# A nanobody against an archaeal peroxiredoxin

The target was a thioredoxin-dependent peroxiredoxin from a Thermoplasmata archaeon, a member of a family of peroxide-reducing enzymes. The binding site centred on strands near its N-terminus, with adjoining loops and a short stretch of helix.

Target sequence: MVGAGQPAPDFQEKLQDGTSFRLSSLRGKPVVLYFYPKADTPGCTIEAKGFRDHYSEFQKAGVQIVGVSTDDCPDQQAFATKYGLPFPLVADHGKRVANAYGVLRPTGTAKRVTFFIDPDGAIAEVVDVSDAAQHVERARARYL

Starting nanobody (VHH): EVQLVESGGGLVQAGGSLRLSCVASGITSLSYEMAWYRQPPGNERDWVATIILSKPTYADSVKGRFTVSRDNAKNTLYLQMNSLEPEDTATYYCWDELYEIWGQGTLVTVSS

The predicted pose of the binder on its target:
Amino acid sequence: MVGAGQPAPDFQEKLQDGTSFRLSSLRGKPVVLYFYPKADTPGCTIEAKGFRDHYSEFQKAGVQIVGVSTDDCPDQQAFATKYGLPFPLVADHGKRVANAYGVLRPTGTAKRVTFFIDPDGAIAEVVDVSDAAQHVERARARYL
Amino acid sequence: EVQLVESGGGLVQAGGSLRLSCVASGITSLSYEMAWYRQPPGNERDWVATIILSKPTYADSVKGRFTVSRDNAKNTLYLQMNSLEPEDTATYYCWDELYEIWGQGTLVTVSS
């Protein structure tokens, strides 16, 4: 797993709506890159709703929220639509992003880990806790 | 190689409407963030609108009159321009944030 002080591995993948996204396009802005195991499950829903409920505050602070799971575009889109999620969800179906970050589990799903990425692209902090709500609270404490 | 081609420009009377298209080629999908700019004759390029996912933002001068949208299946970005004014006369460009490229532009002329 990549850690604090290391450059965040760059990637280009599709988002829930099928558009292309590259992490390095967010240079100059702080990024909350959070990994979750599977769209529309209880822990993943708690985490996504937490980021949604504070999204306007993060936008005002200039902080970019990006979610990643190994779900495909249709499943990520269904998740975003069902819960009104306004931020990018990366469809890492090929598991390349989870593997590059060292968070891919043997089950083929991502571990719940959040990376706080500085505007220069370096990882400033890693949140590796099982409690889904803590990922949102740690992001709020750091940036809001 | 990724290329953007704008179309739909032309001559229109004040108060009229036009729809511009920007077709992307050399890619399998549009970029997450795309934008429209315009360059009035003899001036610099000015920002018109940005779309991120499905969320547009607009310059104050066009808000309520212009609508940006896209069709991801067709790799096409649109700009619907209503209630056109002579000050909207410009060459309109689309911008792709991911590839950092411009289209060649399409001229819009609004006569009084």
């Amino acid at each position: 797993m990549v850690g604090a002080g290391q450059p965040a591995p760059d990637f280009q993948e599709k988002l829930q709506d099928g558009t292309s996204f590259r992490l390095s396009s967010l240079r100059g802005k702080p990024v909350v890159l959070y990994f979750y195991p599977k769209a529309d499950t209880p822990g993943c829903t708690i985490e996504a709703k937490g980021f949604r409920d504070h999204y306007s505050e993060f936008q005002k602070a200039g902080v970019q929220i990006v979610g990643v799971s190994t779900d495909d575009c249709p499943d990520q889109q269904a998740f975003a639509t069902k819960y009104g999620l306004p931020f990018p969800l990366v469809a890492d179906h090929g598991k390349r992003v989870a593997n590059a970050y060292g968070v891919l589990r043997p089950t083929g799903t991502a571990k719940r880990v959040t990376f706080f990425i500085d505007p220069d692209g370096a990882i400033a902090e890693v949140v590796d806790v099982s409690d889904a709500a803590q990922h949102v609270e740690r992001a709020r404490a750091r940036y809001l | 190689e990724v290329q953007l081609v704008e179309s739909g420009g032309g001559l229109v009377q004040a108060g009229g409407s036009l729809r511009l298209s920007c077709v992307a080629s050399g890619i399998t999908s549009l970029s997450y963030e795309m934008a429209w700019y315009r360059q009035p004759p003899g001036n610099e390029r000015d920002w018109v609108a940005t779309i991120i996912l499905s969320k547009p933002t607009y310059a104050d001068s066009v808000k309520g009159r212009f609508t940006v949208s896209r069709d991801n299946a067709k790799n096409t970005l649109y700009l619907q321009m209503n209630s056109l004014e002579p000050e909207d006369t410009a060459t309109y460009y689309c911008w792709d944030e991911l590839y950092e490229i411009w289209g060649q532009g399409t001229l819009v002329t609004v006569s009084s």

Numbering runs sequentially along each chain and follows no antibody scheme. The target strands contributed Q12, K14, L15 and G18 through R22, the loops Q16, D17 and P86 through P88, and the helix S25 and L26.

All structures and effects on binding described here were computed, and none was measured. Each mutant was compared with the parent, the best design up to that point. Edited positions always belong to the nanobody.

## Where the three CDRs meet the target

The first mutant was L98F, in CDR3. L98 lay against target Q12, S20 and R22 and made a backbone hydrogen bond to R22. The edit was predicted to destabilize the complex. The mutant could not be placed reliably, perhaps because a rigid ring fits poorly among those residues.

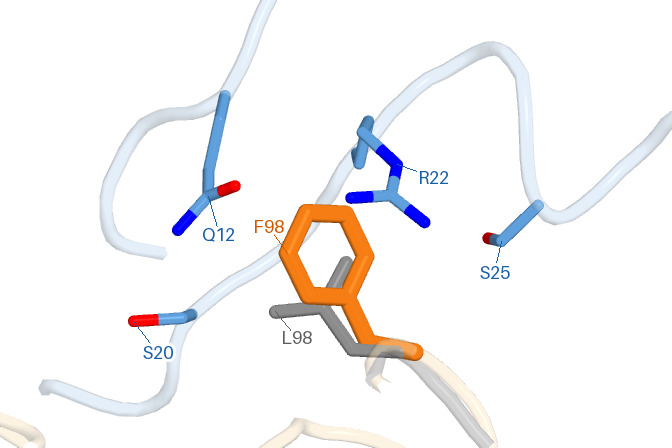
L98F overlaid on the parent's pose near target Q12, S20 and R22, with the old side chain gray, the new one orange and target residues blue. These views use one predicted model apiece and draw its polar contacts as dashes; the discussion ignores those that don't recur across predictions.

In CDR2, L53 rested on target L15 and P88. Replacing it with its isomer, L53I, was predicted to destabilize the complex, and no dependable binding mode emerged. Isoleucine is similarly hydrophobic but branches closer to the backbone, so shape probably mattered on this patch.

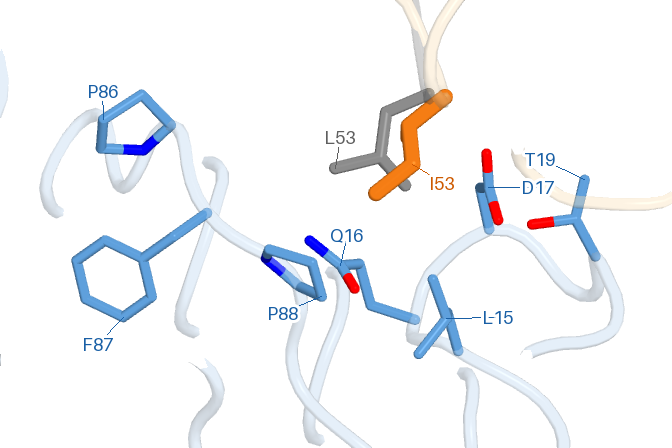
L53I overlaid on the parent's pose beside target L15, Q16 and P88.

S29P changed a CDR1 serine that hydrogen-bonded to target S20. The prediction was a less stable complex, with an uncertain pose. Proline lacks a hydroxyl and constrains the backbone, and either feature could have disturbed the pairing.

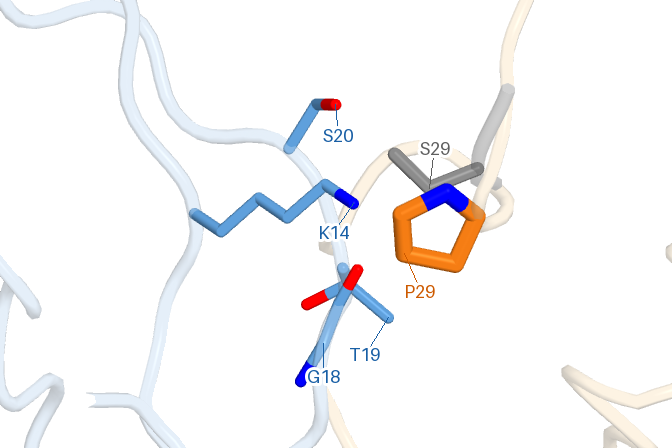
S29P overlaid on the parent's pose near target T19 and S20.

## CDR3 beside the helix

E97N swapped an acid for a shorter, neutral amide at a position that only grazed target S25. It was predicted to stabilize the complex and became the parent. N97 made the same marginal contact, so the contacts did not explain the gain, though removing a negative charge may have helped.

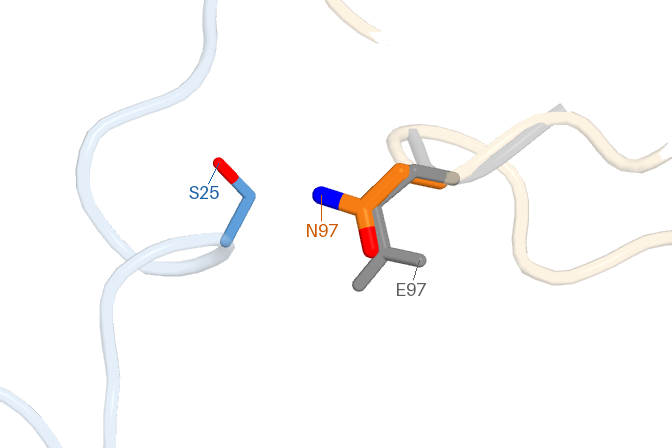
E97N next to target S25.

## CDR1 along the strand

S29L put a hydrophobic side chain in place of the serine bonded to target S20. A large destabilization was predicted, and the mutant found no convincing position. Leucine leaves the backbone flexible, so this second failure pointed toward a need for serine's small size or its hydroxyl.

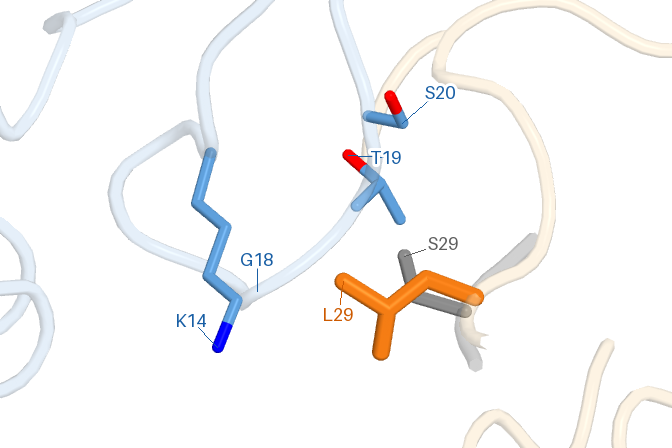
S29L near target K14, T19 and S20.

Y32 sat against target L15 and F21, while its backbone hydrogen-bonded to the backbone of S20. Y32P was predicted to destabilize the complex greatly, leaving the binding mode unresolved. Proline removes both the aromatic ring and the backbone NH, so it plausibly harmed packing and strand pairing together.

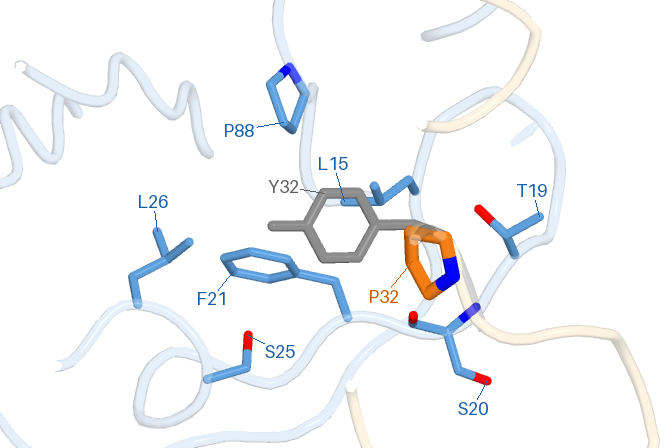
Y32P overlaid on the parent's pose among target L15, S20 and F21.

## The CDR2 edge

K55R exchanged one positive side chain for another where the lysine just brushed target Q59. Predicted stability was essentially unchanged, and the edit was not kept. R55 did form a hydrogen bond to the backbone of target P86, but at an edge like this, such a bond may be worth little more than the bonds to water it replaces.

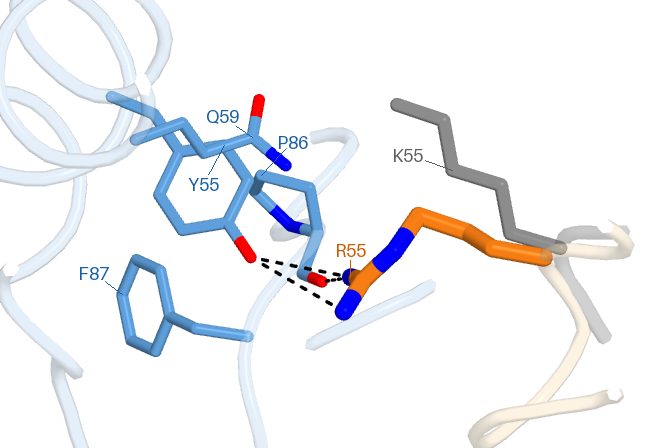
K55R with target Y55, Q59, P86 and F87.

## CDR3 near Q12 and R22

L98I altered the branching of the leucine that contacted target Q12, S20 and R22, the last also through a backbone hydrogen bond. The edit was predicted to stabilize the complex and was carried forward with E97N. I98 still touched those residues and also reached F21, although the hydrogen bond no longer appeared. Better hydrophobic packing was the likely benefit. The same swap had been unfavorable at position 53, a reminder that its value depends on the surface opposite.

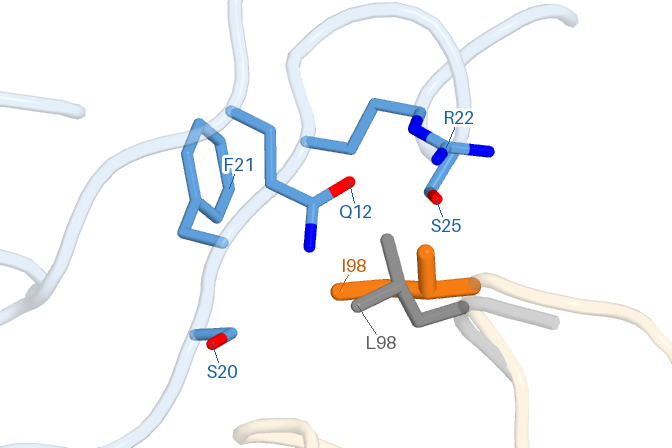
L98I against target Q12, S20, F21 and R22.

Next door, Y99 hydrogen-bonded to target Q12. With Y99L, the complex was predicted to be much less stable, and no trustworthy pose was obtained. Leucine's side chain cannot hydrogen-bond and lacks the ring's flat surface, either of which could account for the loss.

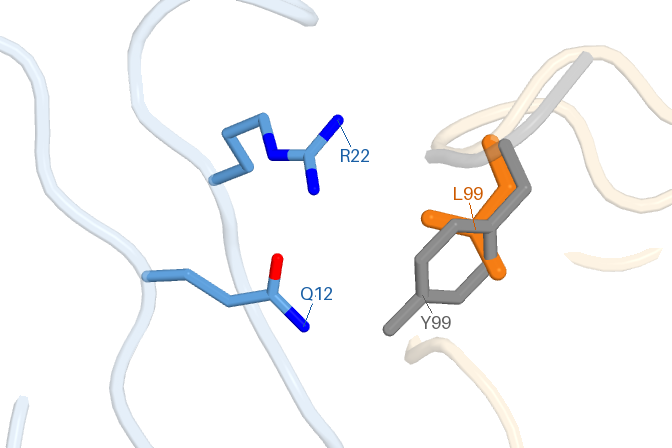
Y99L overlaid on the parent's pose near target Q12 and R22.

## The patch around L15

Y32Q replaced the tyrosine that now lay across target L15, S20 and F21 and paired with the S20 backbone. It was predicted to destabilize the complex severely, and its placement was uncertain. Glutamine can make the same backbone bonds as tyrosine, which suggested that the ring itself was needed on this hydrophobic surface.

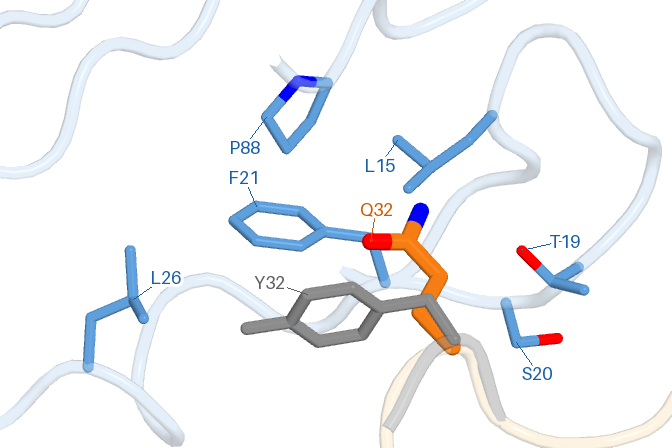
Y32Q overlaid on the parent's pose by target L15, S20 and F21.

L53A trimmed the leucine on target L15 and P88 to a methyl group. A steep fall in stability was predicted, with no well-defined pose. Alanine was probably too short to cover the patch. Taken with L53I, this implied that both leucine's reach and its shape counted.

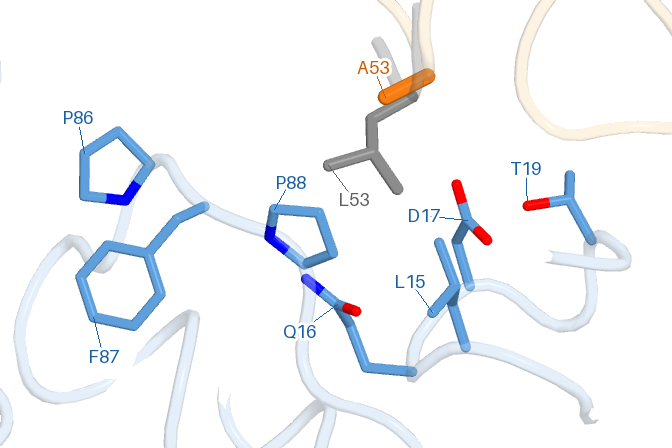
L53A facing target L15, Q16 and P88.

## CDR3 from R22 to the helix

I98K introduced a positive charge where isoleucine nestled against target Q12, S20, F21 and R22. The mutant was predicted to destabilize the complex sharply and could not be positioned with confidence. Lysine probably gave up compact packing while bringing a like charge close to R22.

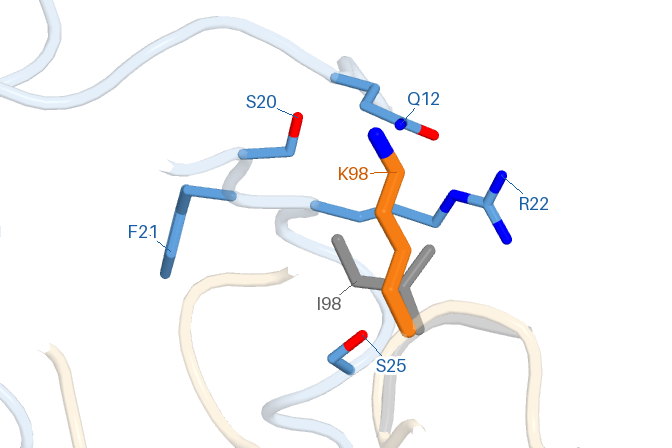
I98K overlaid on the parent's pose near target S20, F21 and R22.

E100K reversed the charge of a residue that had no consistent contact with the target. A more stable complex was predicted, and the edit joined E97N/L98I in the parent. K100 made only glancing contact with target S25, and a hydrogen bond from framework residue N72 to the backbone of target D17 disappeared. These contacts did not account for the gain. As with E97N, making CDR3 less negative was a possible cause.

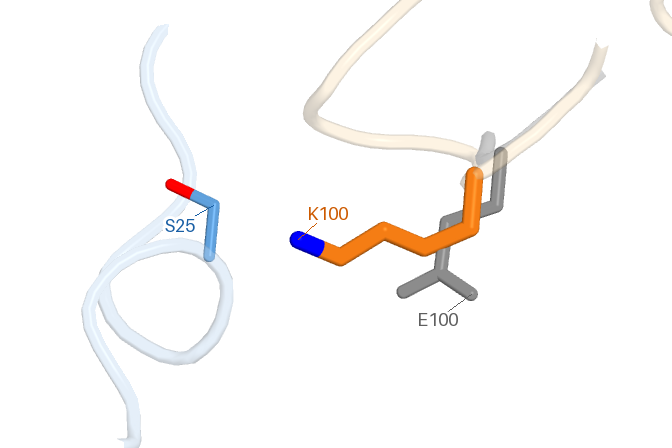
E100K near target S25.

## Partners of Q12 and S20

Y99I placed a branched hydrocarbon at the tyrosine bonded to target Q12. This was predicted to destabilize the complex strongly, and no credible pose emerged. Isoleucine fared like leucine, suggesting that hydrophobicity alone was not enough here.

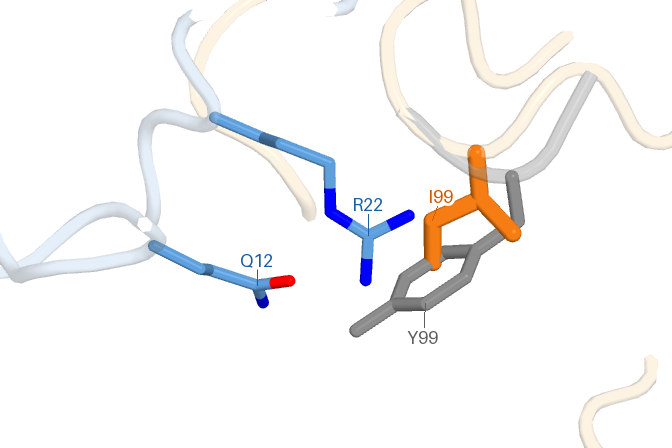
Y99I overlaid on the parent's pose beside target Q12 and R22.

Y32N put a short amide in place of the ring that covered target L15, S20 and F21, at the position paired with the S20 backbone. The predicted destabilization was large, and the binding mode was unclear. All three replacements of Y32 had removed the ring, supporting the inference that its packing was important.

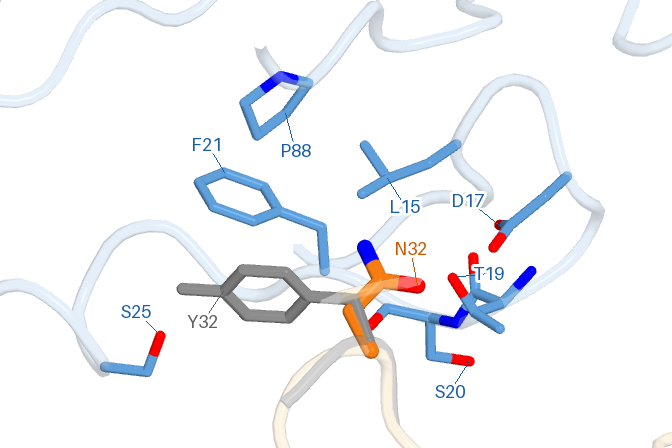
Y32N overlaid on the parent's pose near target L15, S20 and F21.

Y99R offered a long hydrogen-bond donor in place of the tyrosine that bonded to target Q12. The complex was predicted to be far less stable, and the mutant lacked a reliable pose. Repulsion from target R22 may have contributed, but since the neutral replacements also failed, the simpler reading was that this position needed tyrosine's ring, its hydroxyl or both.

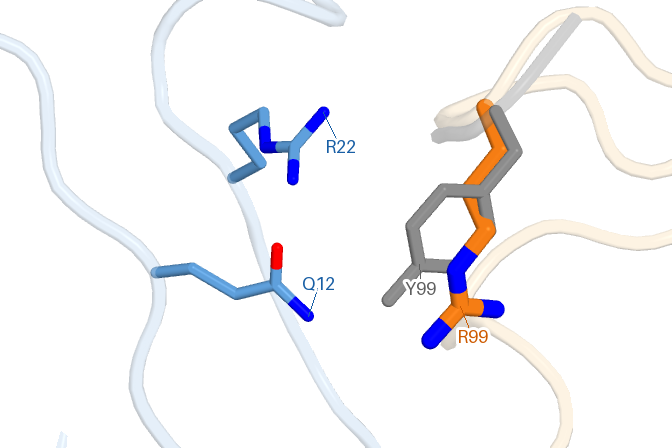
Y99R overlaid on the parent's pose by target Q12 and R22.

S29Y moved the hydroxyl of the serine bonded to target S20 onto a large ring. It was predicted to destabilize the complex heavily, with no settled placement. A hydroxyl so far from the backbone probably could not stand in for serine's. Like proline and leucine, tyrosine failed to supply a small polar group beside the strand.

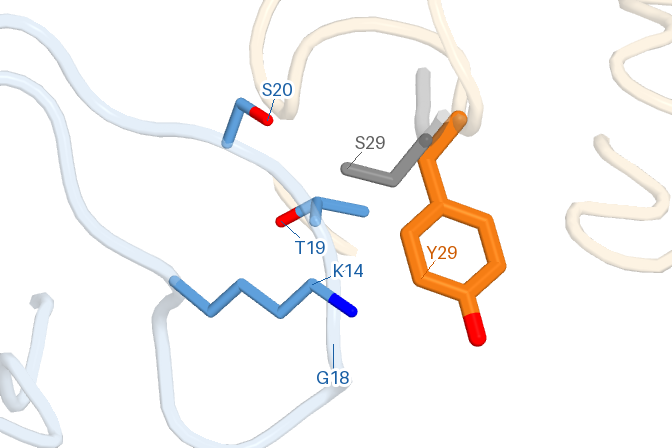
S29Y overlaid on the parent's pose near target K14, T19 and S20.

S31N enlarged a CDR1 serine that lightly touched target T19 and S20. A major destabilization was predicted, and the pose was left in doubt. Such faint contacts did not explain so large an effect. Position 31 lies between L30 and Y32, both paired with the S20 backbone, so asparagine may have crowded or reshaped that segment.

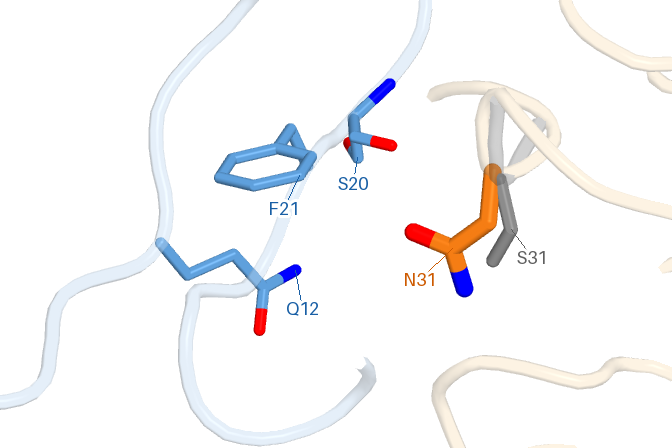
S31N overlaid on the parent's pose near target Q12, S20 and F21.

## The resulting complex

The best design was E97N/L98I/E100K. It was predicted to form a much more stable complex than the starting nanobody, although confidence in its modelled interface was only moderate.

Final sequence: EVQLVESGGGLVQAGGSLRLSCVASGITSLSYEMAWYRQPPGNERDWVATIILSKPTYADSVKGRFTVSRDNAKNTLYLQMNSLEPEDTATYYCWDNIYKIWGQGTLVTVSS

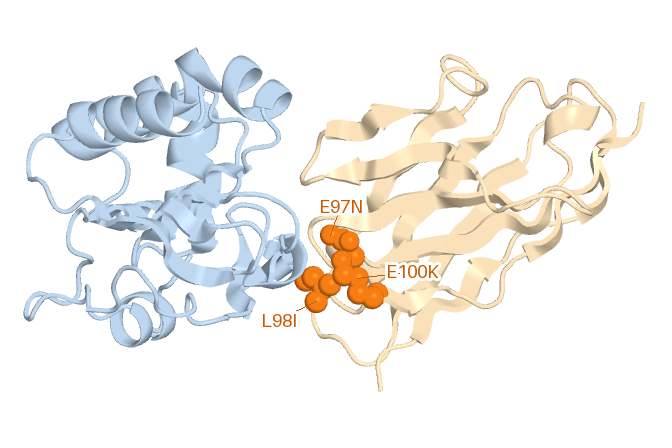
The whole final complex, with the target pale blue, the nanobody pale orange and the side chains of E97N/L98I/E100K as orange spheres.

## What the target wants from a binder

The predictions favored a CDR1 closely paired with target S20, through the backbones of L30 and Y32 and a hydrogen bond from S29. Small serines were preferred at 29 and 31, and proline was unfavorable at both 29 and 32.

Hydrophobic contacts called for particular shapes. The favored residues were tyrosine at 32 over target L15, S20 and F21, leucine at 53 against L15, Q16 and P88, and isoleucine at 98 against S20, F21 and R22. Tyrosine at 99, bonded to target Q12, outperformed every replacement tried. The predictions argued against amides at 32, alanine or isoleucine at 53, phenylalanine or lysine at 98, and aliphatic or basic side chains at 99.

There was more freedom at the rim. Position 55 accepted lysine or arginine, and near target S25 the predictions favored asparagine at 97 and lysine at 100 over the original glutamates.